# A nanobody against the helical face of a Holdemania DUF4315 protein

The surface this nanobody covers is formed by two helical stretches of a DUF4315 family protein from Holdemania. It combines a tyrosine and a small hydrophobic patch with a glutamate, an arginine and a scattering of glutamines and threonines. All structures and outcomes here come from computation, and none has been measured in the laboratory.

Target sequence: MEENKEEIQWITKIRRHFNLRIEIYKRKKTIKQCKKEILQTTLQLGKVTYQCFLNQKESEEIAALSSYIQQRLATVAELEQQIQQLRQGEEEQDFLDAMF

Starting nanobody: QVQLVETGGGLVQPGGSLRLSCAASGFTFSNYDFGWARQVPGKGLEWVSRILTPGVELYQDSVKGRFTISRDNAKSTVYLQMNSLKPEDTAVYYCAKEDPLPPQLVDLWGQGTQVTVSS

The two are predicted to dock like this:
Amino acid sequence: MEENKEEIQWITKIRRHFNLRIEIYKRKKTIKQCKKEILQTTLQLGKVTYQCFLNQKESEEIAALSSYIQQRLATVAELEQQIQQLRQGEEEQDFLDAMF
Amino acid sequence: QVQLVETGGGLVQPGGSLRLSCAASGFTFSNYDFGWARQVPGKGLEWVSRILTPGVELYQDSVKGRFTISRDNAKSTVYLQMNSLKPEDTAVYYCAKEDPLPPQLVDLWGQGTQVTVSS
Repeated sequence: MEENKEEIQWITKIRRHFNLRIEIYKRKKTIKQCKKEILQTTLQLGKVTYQCFLNQKESEEIAALSSYIQQRLATVAELEQQIQQLRQGEEEQDFLDAMF
Repeated sequence: QVQLVETGGGLVQPGGSLRLSCAASGFTFSNYDFGWARQVPGKGLEWVSRILTPGVELYQDSVKGRFTISRDNAKSTVYLQMNSLKPEDTAVYYCAKEDPLPPQLVDLWGQGTQVTVSS
């Protein structure tokens, strides 16, 4: 009876830890993809900007590329904040589990 | 009403070419990123190529230089030009519409089109 209660508590703790790692990995994967998008868009922005400088022309593409980068930077910042919040929640729960 | 419809799949010999089309309807096409993913029999789904709203193209390393993604906002259509096809490219190819909000998951899949590269 008491062994089953301790085993259930142990399984619950392992499941919680595993789920937390999954949630963090999902967000890290999205951040990695966003950073690839930012890199490629920044490279294109540099190319378009340089061509505009050489030809002393304007391009609406510069605004579109810049807006896309800004959107993805905001996404990365939000996901990083969510990861930080998930890790703080784990630390608080581990503290509570250690008291019992 | 909101849908993606892929066409252009088929049987082709190694070294051949195919052009896939993905016709979108029921939403404002120009506001979204799109991509192509493929599922090889007995394996999971893998990303192939993406095209972003400002026209920026992204490719998996194994298809870079052989595949070209493009979009036509006027026709609400995404294309995948596949050249120098290899037997390893045999798969069901799916068009994907990406949710622009975090976590930016695919929010709509097409039904897929079979591409078979065989002698």

In the starting model, the binder's CDR2 lies across both helices, touching target residues from Q33 to Q44 and from A64 to Y68. Binder D33 in CDR1 pairs with target R72, binder R50 pairs with target E37, and CDR3 reaches target R72 and T75. Each variant is compared with the baseline, the best design up to that point.

## 1. L58R

L58R, in CDR2, is predicted to be harmful. The leucine rests against target Q40, whereas the arginine variant cannot be placed reliably on the target. A long, charged side chain may be a poor substitute for this modest packing contact.

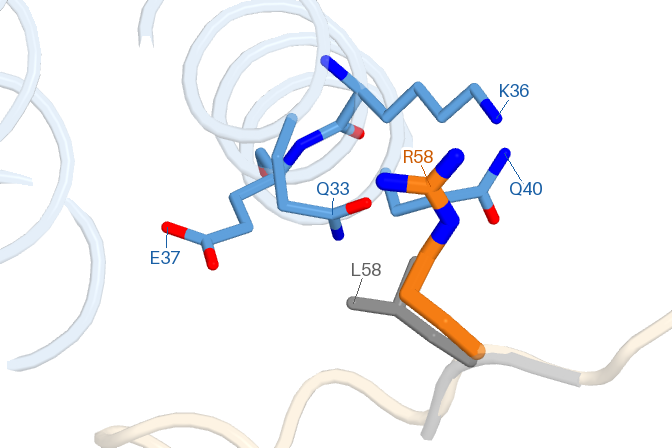
L58R laid onto the earlier pose near target Q33, K36, E37 and Q40, with the old side chain gray, the new one orange and target residues blue. Here and below, any dashes link polar atoms that lie close in one sampled model; some don't hold up in repeat predictions, and the text doesn't count them.

## 2. V56P

V56P underperforms badly in silico. This CDR2 valine sits against target Q40, T41 and Q44, and with proline no credible complex emerges. Proline removes a backbone NH and restricts the chain, so it may distort the loop as well as alter the packing.

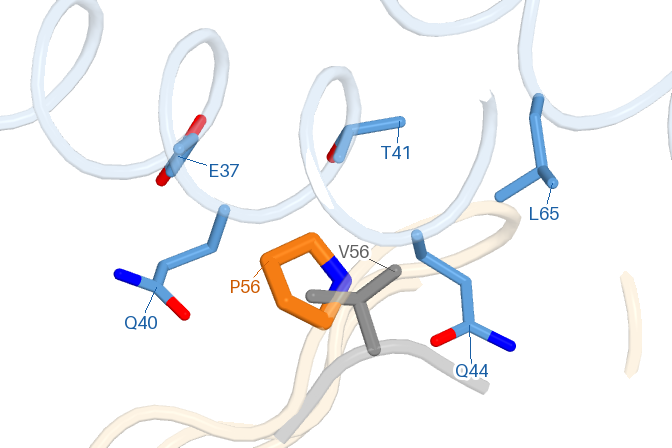
V56P overlaid on the earlier pose, with target E37, Q40, T41, Q44 and L65.

## 3. T53Q

T53Q is predicted to be helpful and enters the baseline. Threonine at this CDR2 position only grazes target Y68, while the longer glutamine lies against it. In CDR3, binder P102 also gains contact with target L79, and binder P103 with target R27. Fuller coverage of the tyrosine is a plausible source of the gain.

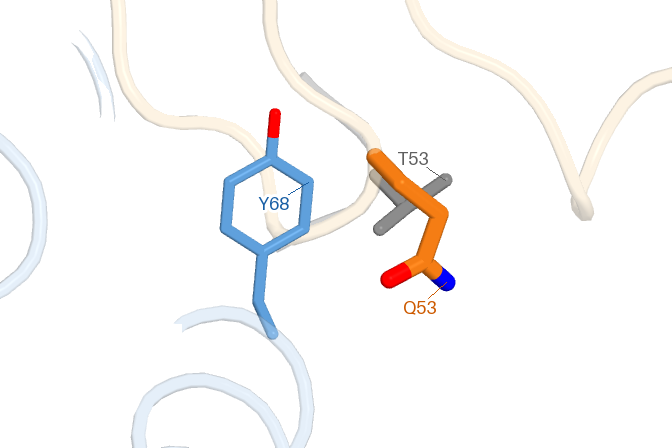
T53Q beside target Y68.

## 4. P103G

In CDR3, P103G is predicted to be harmless but brings no gain, so proline stays. Glycine gives up the packing against target R27 and keeps the backbone hydrogen bond to target T30. In this pose, the ring appears to contribute little.

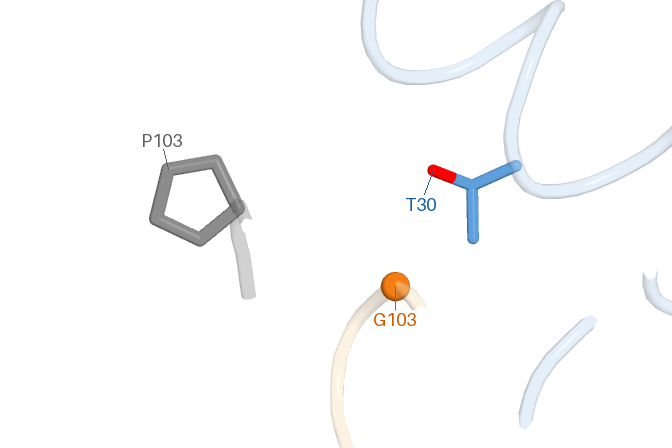
P103G near target T30, with the old binder laid onto the new pose.

## 5. L101V

The L101V variant outperforms the baseline in silico and replaces it. Neither side chain at this CDR3 position touches the target consistently. Elsewhere, binder R50 gains a hydrogen bond to target Q33 and loses its packing and salt bridge with target E37. The contacts do not clearly explain the gain, which may be an indirect effect of loop shape.

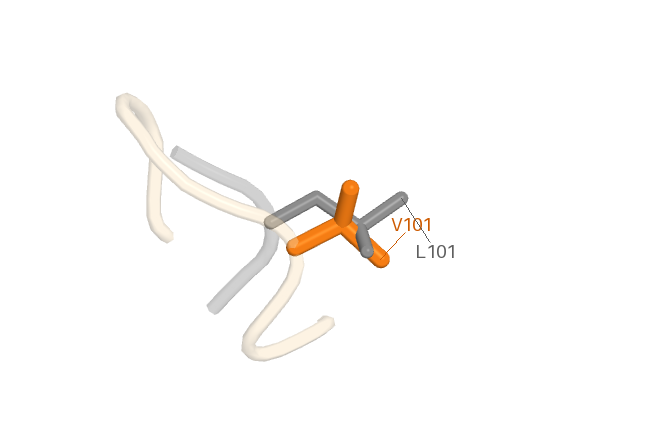
L101V, with no target residue close enough to be drawn.

## 6. L52F

L52F is predicted to be very harmful. The CDR2 leucine touches both target E37 and Y68, bridging the two helices, and the phenylalanine variant has no dependable binding pose. A rigid aromatic ring probably fits this space poorly.

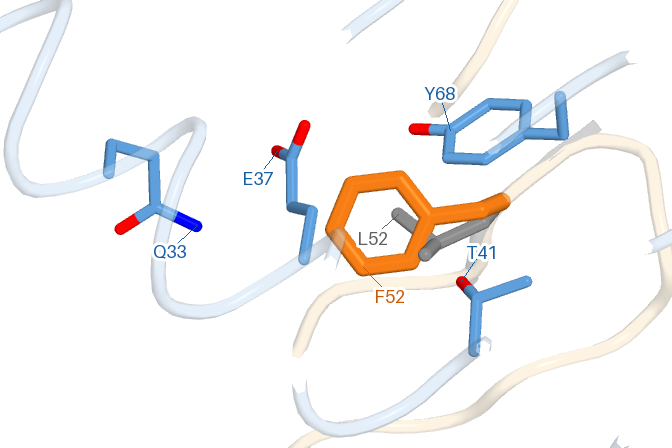
L52F superimposed on the earlier pose, among target Q33, E37, T41 and Y68.

## 7. P100W

P100W comes out about level in silico and is not kept. The CDR3 proline contacts target R72, while tryptophan leans on target T75, and binder L58 picks up a contact with target E37. There seems to be room for bulk here, with little to gain from it.

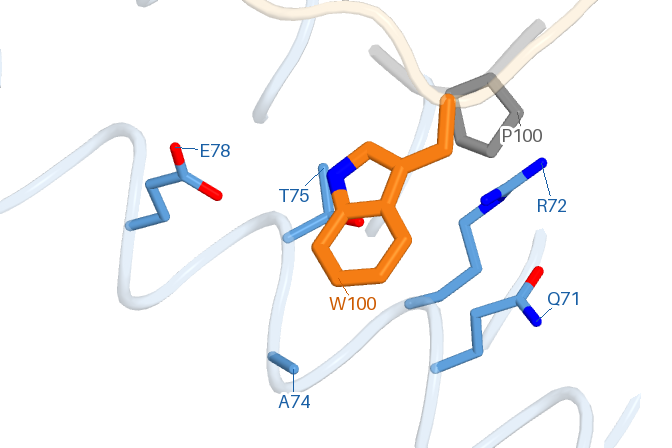
P100W with target Q71, R72, A74, T75 and E78.

## 8. P102L

Predicted to be helpful, P102L joins the baseline. The CDR3 proline has been resting on target E78 and L79; leucine only brushes target T30 and T75, and the binder shifts its pose. Binder V101 gains a backbone hydrogen bond to target R72, and binder E98 is no longer close to the like charge of target E37.

Binder R50 trades its contacts with target Q33 for a restored salt bridge to E37, though it also approaches the positive charge of target R72. The benefit probably comes from this rearrangement more than from the leucine's own contacts.

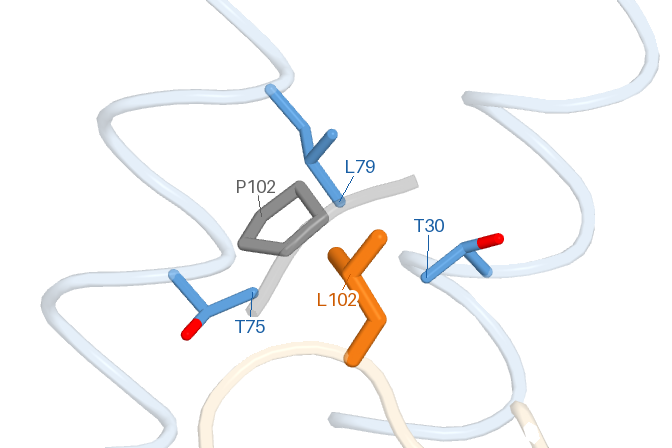
P102L near target T30, T75 and L79, with the old binder laid onto the new pose.

## 9. P103G

On the current baseline, P103G underperforms in silico. The proline now nestles against target T30, Q33, C34 and R72, whereas glycine offers only a backbone hydrogen bond to T30. The pose shifts, binder V101 loses its backbone hydrogen bonds to target R72 and T75, and binder E98 returns to the vicinity of target E37. The mutation that is neutral in variant 4 carries a cost here, presumably because the ring has acquired a packing role.

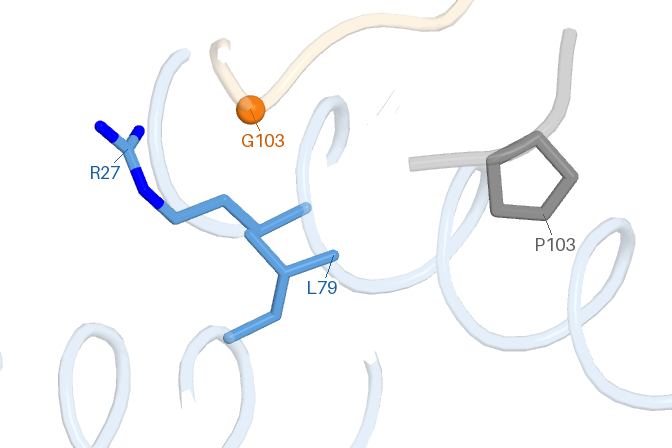
P103G with target R27 and L79, the old binder overlaid on the new pose.

## 10. D33M

D33M, in CDR1, falls far below the baseline in silico. The aspartate lies against target Y68, hydrogen-bonds to it and forms a salt bridge with target R72. Methionine cannot replace those polar interactions, and the variant finds no reliable pose. They appear to be worth the aspartate's closeness to the negative target E37.

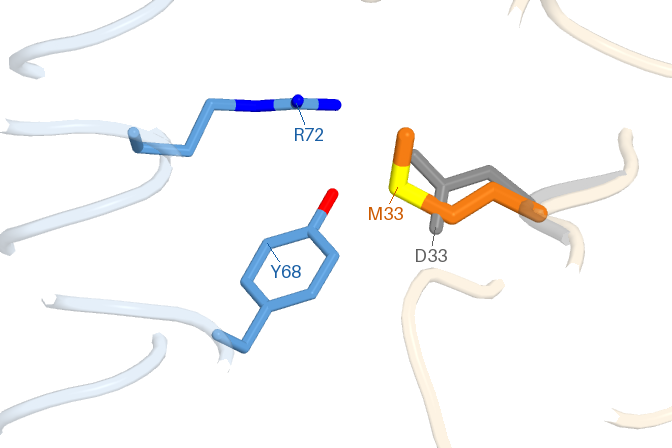
D33M laid onto the earlier pose beside target Y68 and R72.

## 11. L58H

The prediction for L58H is that it is harmful. Histidine still contacts target Q40, as leucine does, but neighbouring binder V56 loses its own contact with Q40, while binder V101 gains packing against target T75. Together with L58R, this suggests that an aliphatic side chain suits this part of CDR2 better than a polar one.

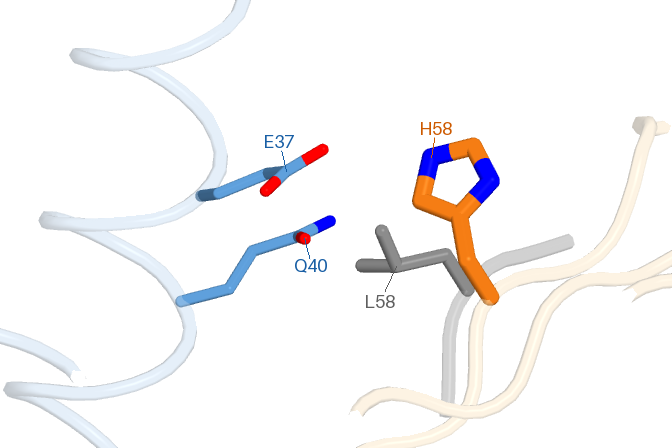
L58H next to target E37 and Q40.

## 12. P103Y

P103Y underperforms in silico. Tyrosine leaves the proline's site for target R27, L79 and Q82, making a hydrogen bond to Q82. As with glycine in variant 9, the pose moves, binder V101 loses its backbone hydrogen bonds and binder E98 approaches target E37. The new contacts apparently fail to compensate for the arrangement that proline supports.

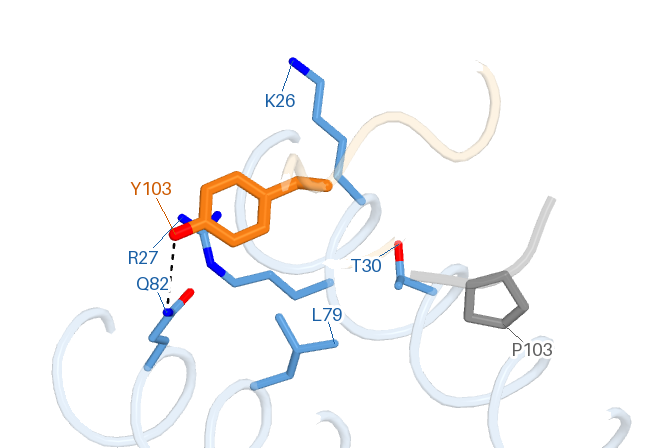
P103Y with target K26, R27, T30, L79 and Q82, the old binder superimposed on the new pose.

## 13. Q104N

Shortening a CDR3 side chain with Q104N is predicted to be harmful. Both amides touch target Q33, and asparagine even adds a hydrogen bond to it, so the contacts do not account for the loss. An extra hydrogen bond in a model is no guarantee of improvement.

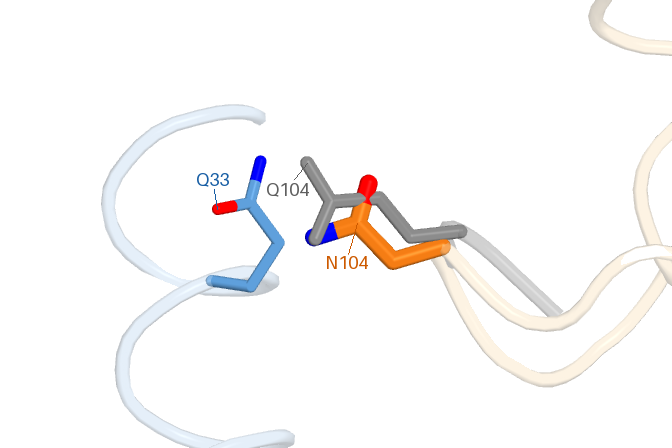
Q104N beside target Q33.

## 14. L52M

With L52M, the binder underperforms severely in silico. Leucine's packing against target E37 and Y68 gives way to a complex that cannot be modelled with confidence. Methionine and phenylalanine are both hydrophobic, so this position likely depends on leucine's compact, branched shape.

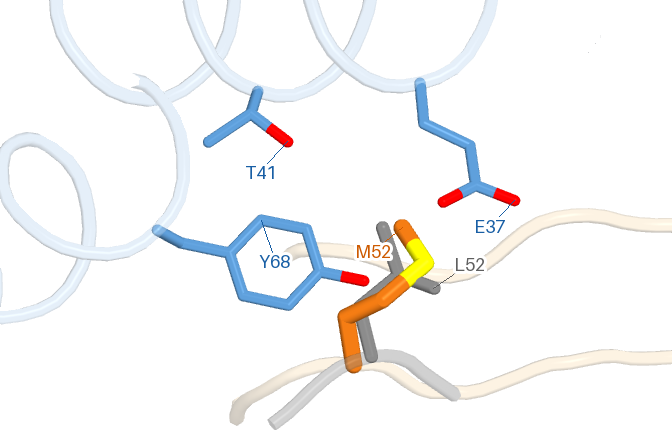
L52M overlaid on the earlier pose, with target E37, T41 and Y68.

## 15. D33I

D33I is predicted to be strongly harmful. Isoleucine can supply neither the hydrogen bond to target Y68 nor the salt bridge to target R72, and no trustworthy pose results. Two differently shaped hydrophobic replacements fare alike, which points to the carboxylate as the important feature.

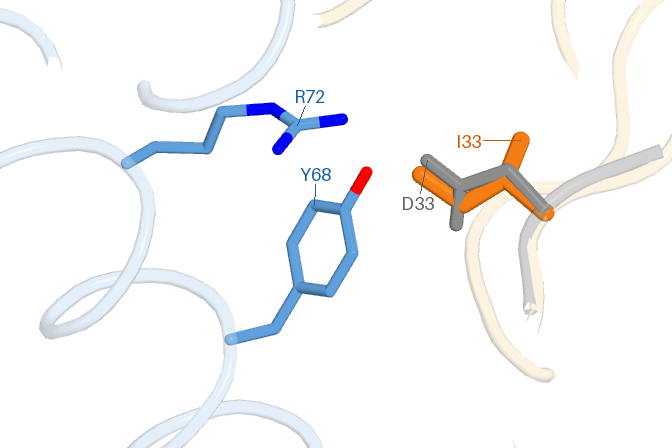
D33I superimposed on the earlier pose near target Y68 and R72.

## 16. P54W

P54W performs far worse in silico. The CDR2 proline fits against the hydrophobic patch of target A64, L65 and Y68, and the tryptophan variant has no convincing placement. The indole may be too large, and the loop may also miss proline's rigidity.

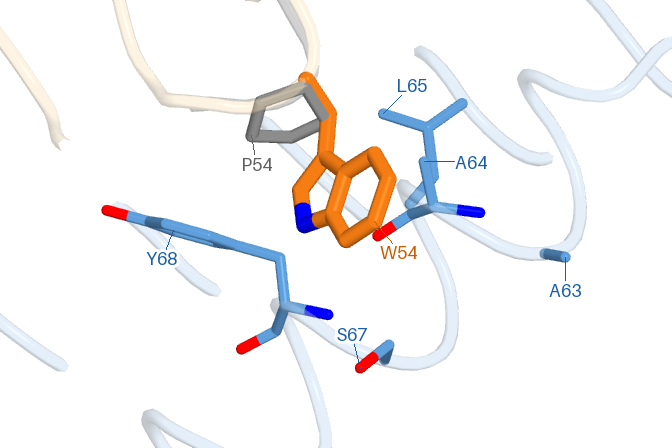
P54W laid onto the earlier pose among target A63, A64, L65, S67 and Y68.

## 17. R50S

R50S, in CDR2, is predicted to be very harmful. Arginine forms a salt bridge with target E37 despite lying near target R72, and with serine the binding pose is uncertain. Variant 5 improves without that salt bridge, so the loss may reflect arginine's reach, which also allows contact with target Q33, as well as its charge.

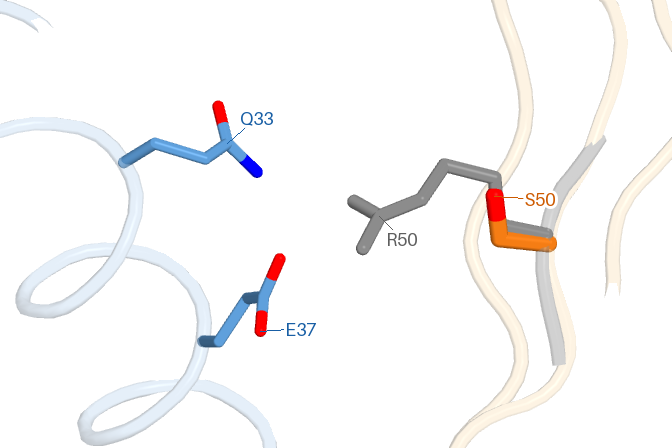
R50S overlaid on the earlier pose beside target Q33 and E37.

## The resulting design and what the target favors

The best design is variant 8, which carries T53Q, L101V and P102L. It far outperforms the starting nanobody in silico, and its interface is predicted with confidence.

Final nanobody: QVQLVETGGGLVQPGGSLRLSCAASGFTFSNYDFGWARQVPGKGLEWVSRILQPGVELYQDSVKGRFTISRDNAKSTVYLQMNSLKPEDTAVYYCAKEDPVLPQLVDLWGQGTQVTVSS

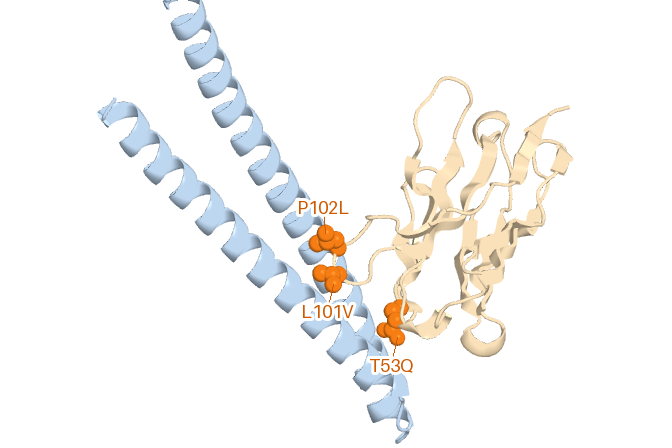
The whole final complex, with the target pale blue, the binder pale orange and the side chains that differ from the start as orange spheres.

The predictions favor a binder that surrounds target Y68 with closely fitting side chains and answers the nearby charges. On the binder, that means an aspartate at 33 for target Y68 and R72, and a long, positive arginine at 50 facing target E37. In CDR2, they favor leucine at 52, glutamine at 53 and proline at 54 around the tyrosine, with aliphatic V56 and L58 against target Q40.

CDR3 is more adaptable, and its preferences depend on the pose. The models favor valine at 101 and leucine at 102, in an arrangement where the loop backbone hydrogen-bonds to target Q71, R72 and T75. In that arrangement, proline is preferred at 103 and glutamine at 104.

The predictions argue most strongly against hydrophobic replacements for binder D33, a short side chain at 50, longer or bulkier ones at 52 and 54, and proline at 56. Polar or charged replacements at 58 carry a smaller but clear predicted cost.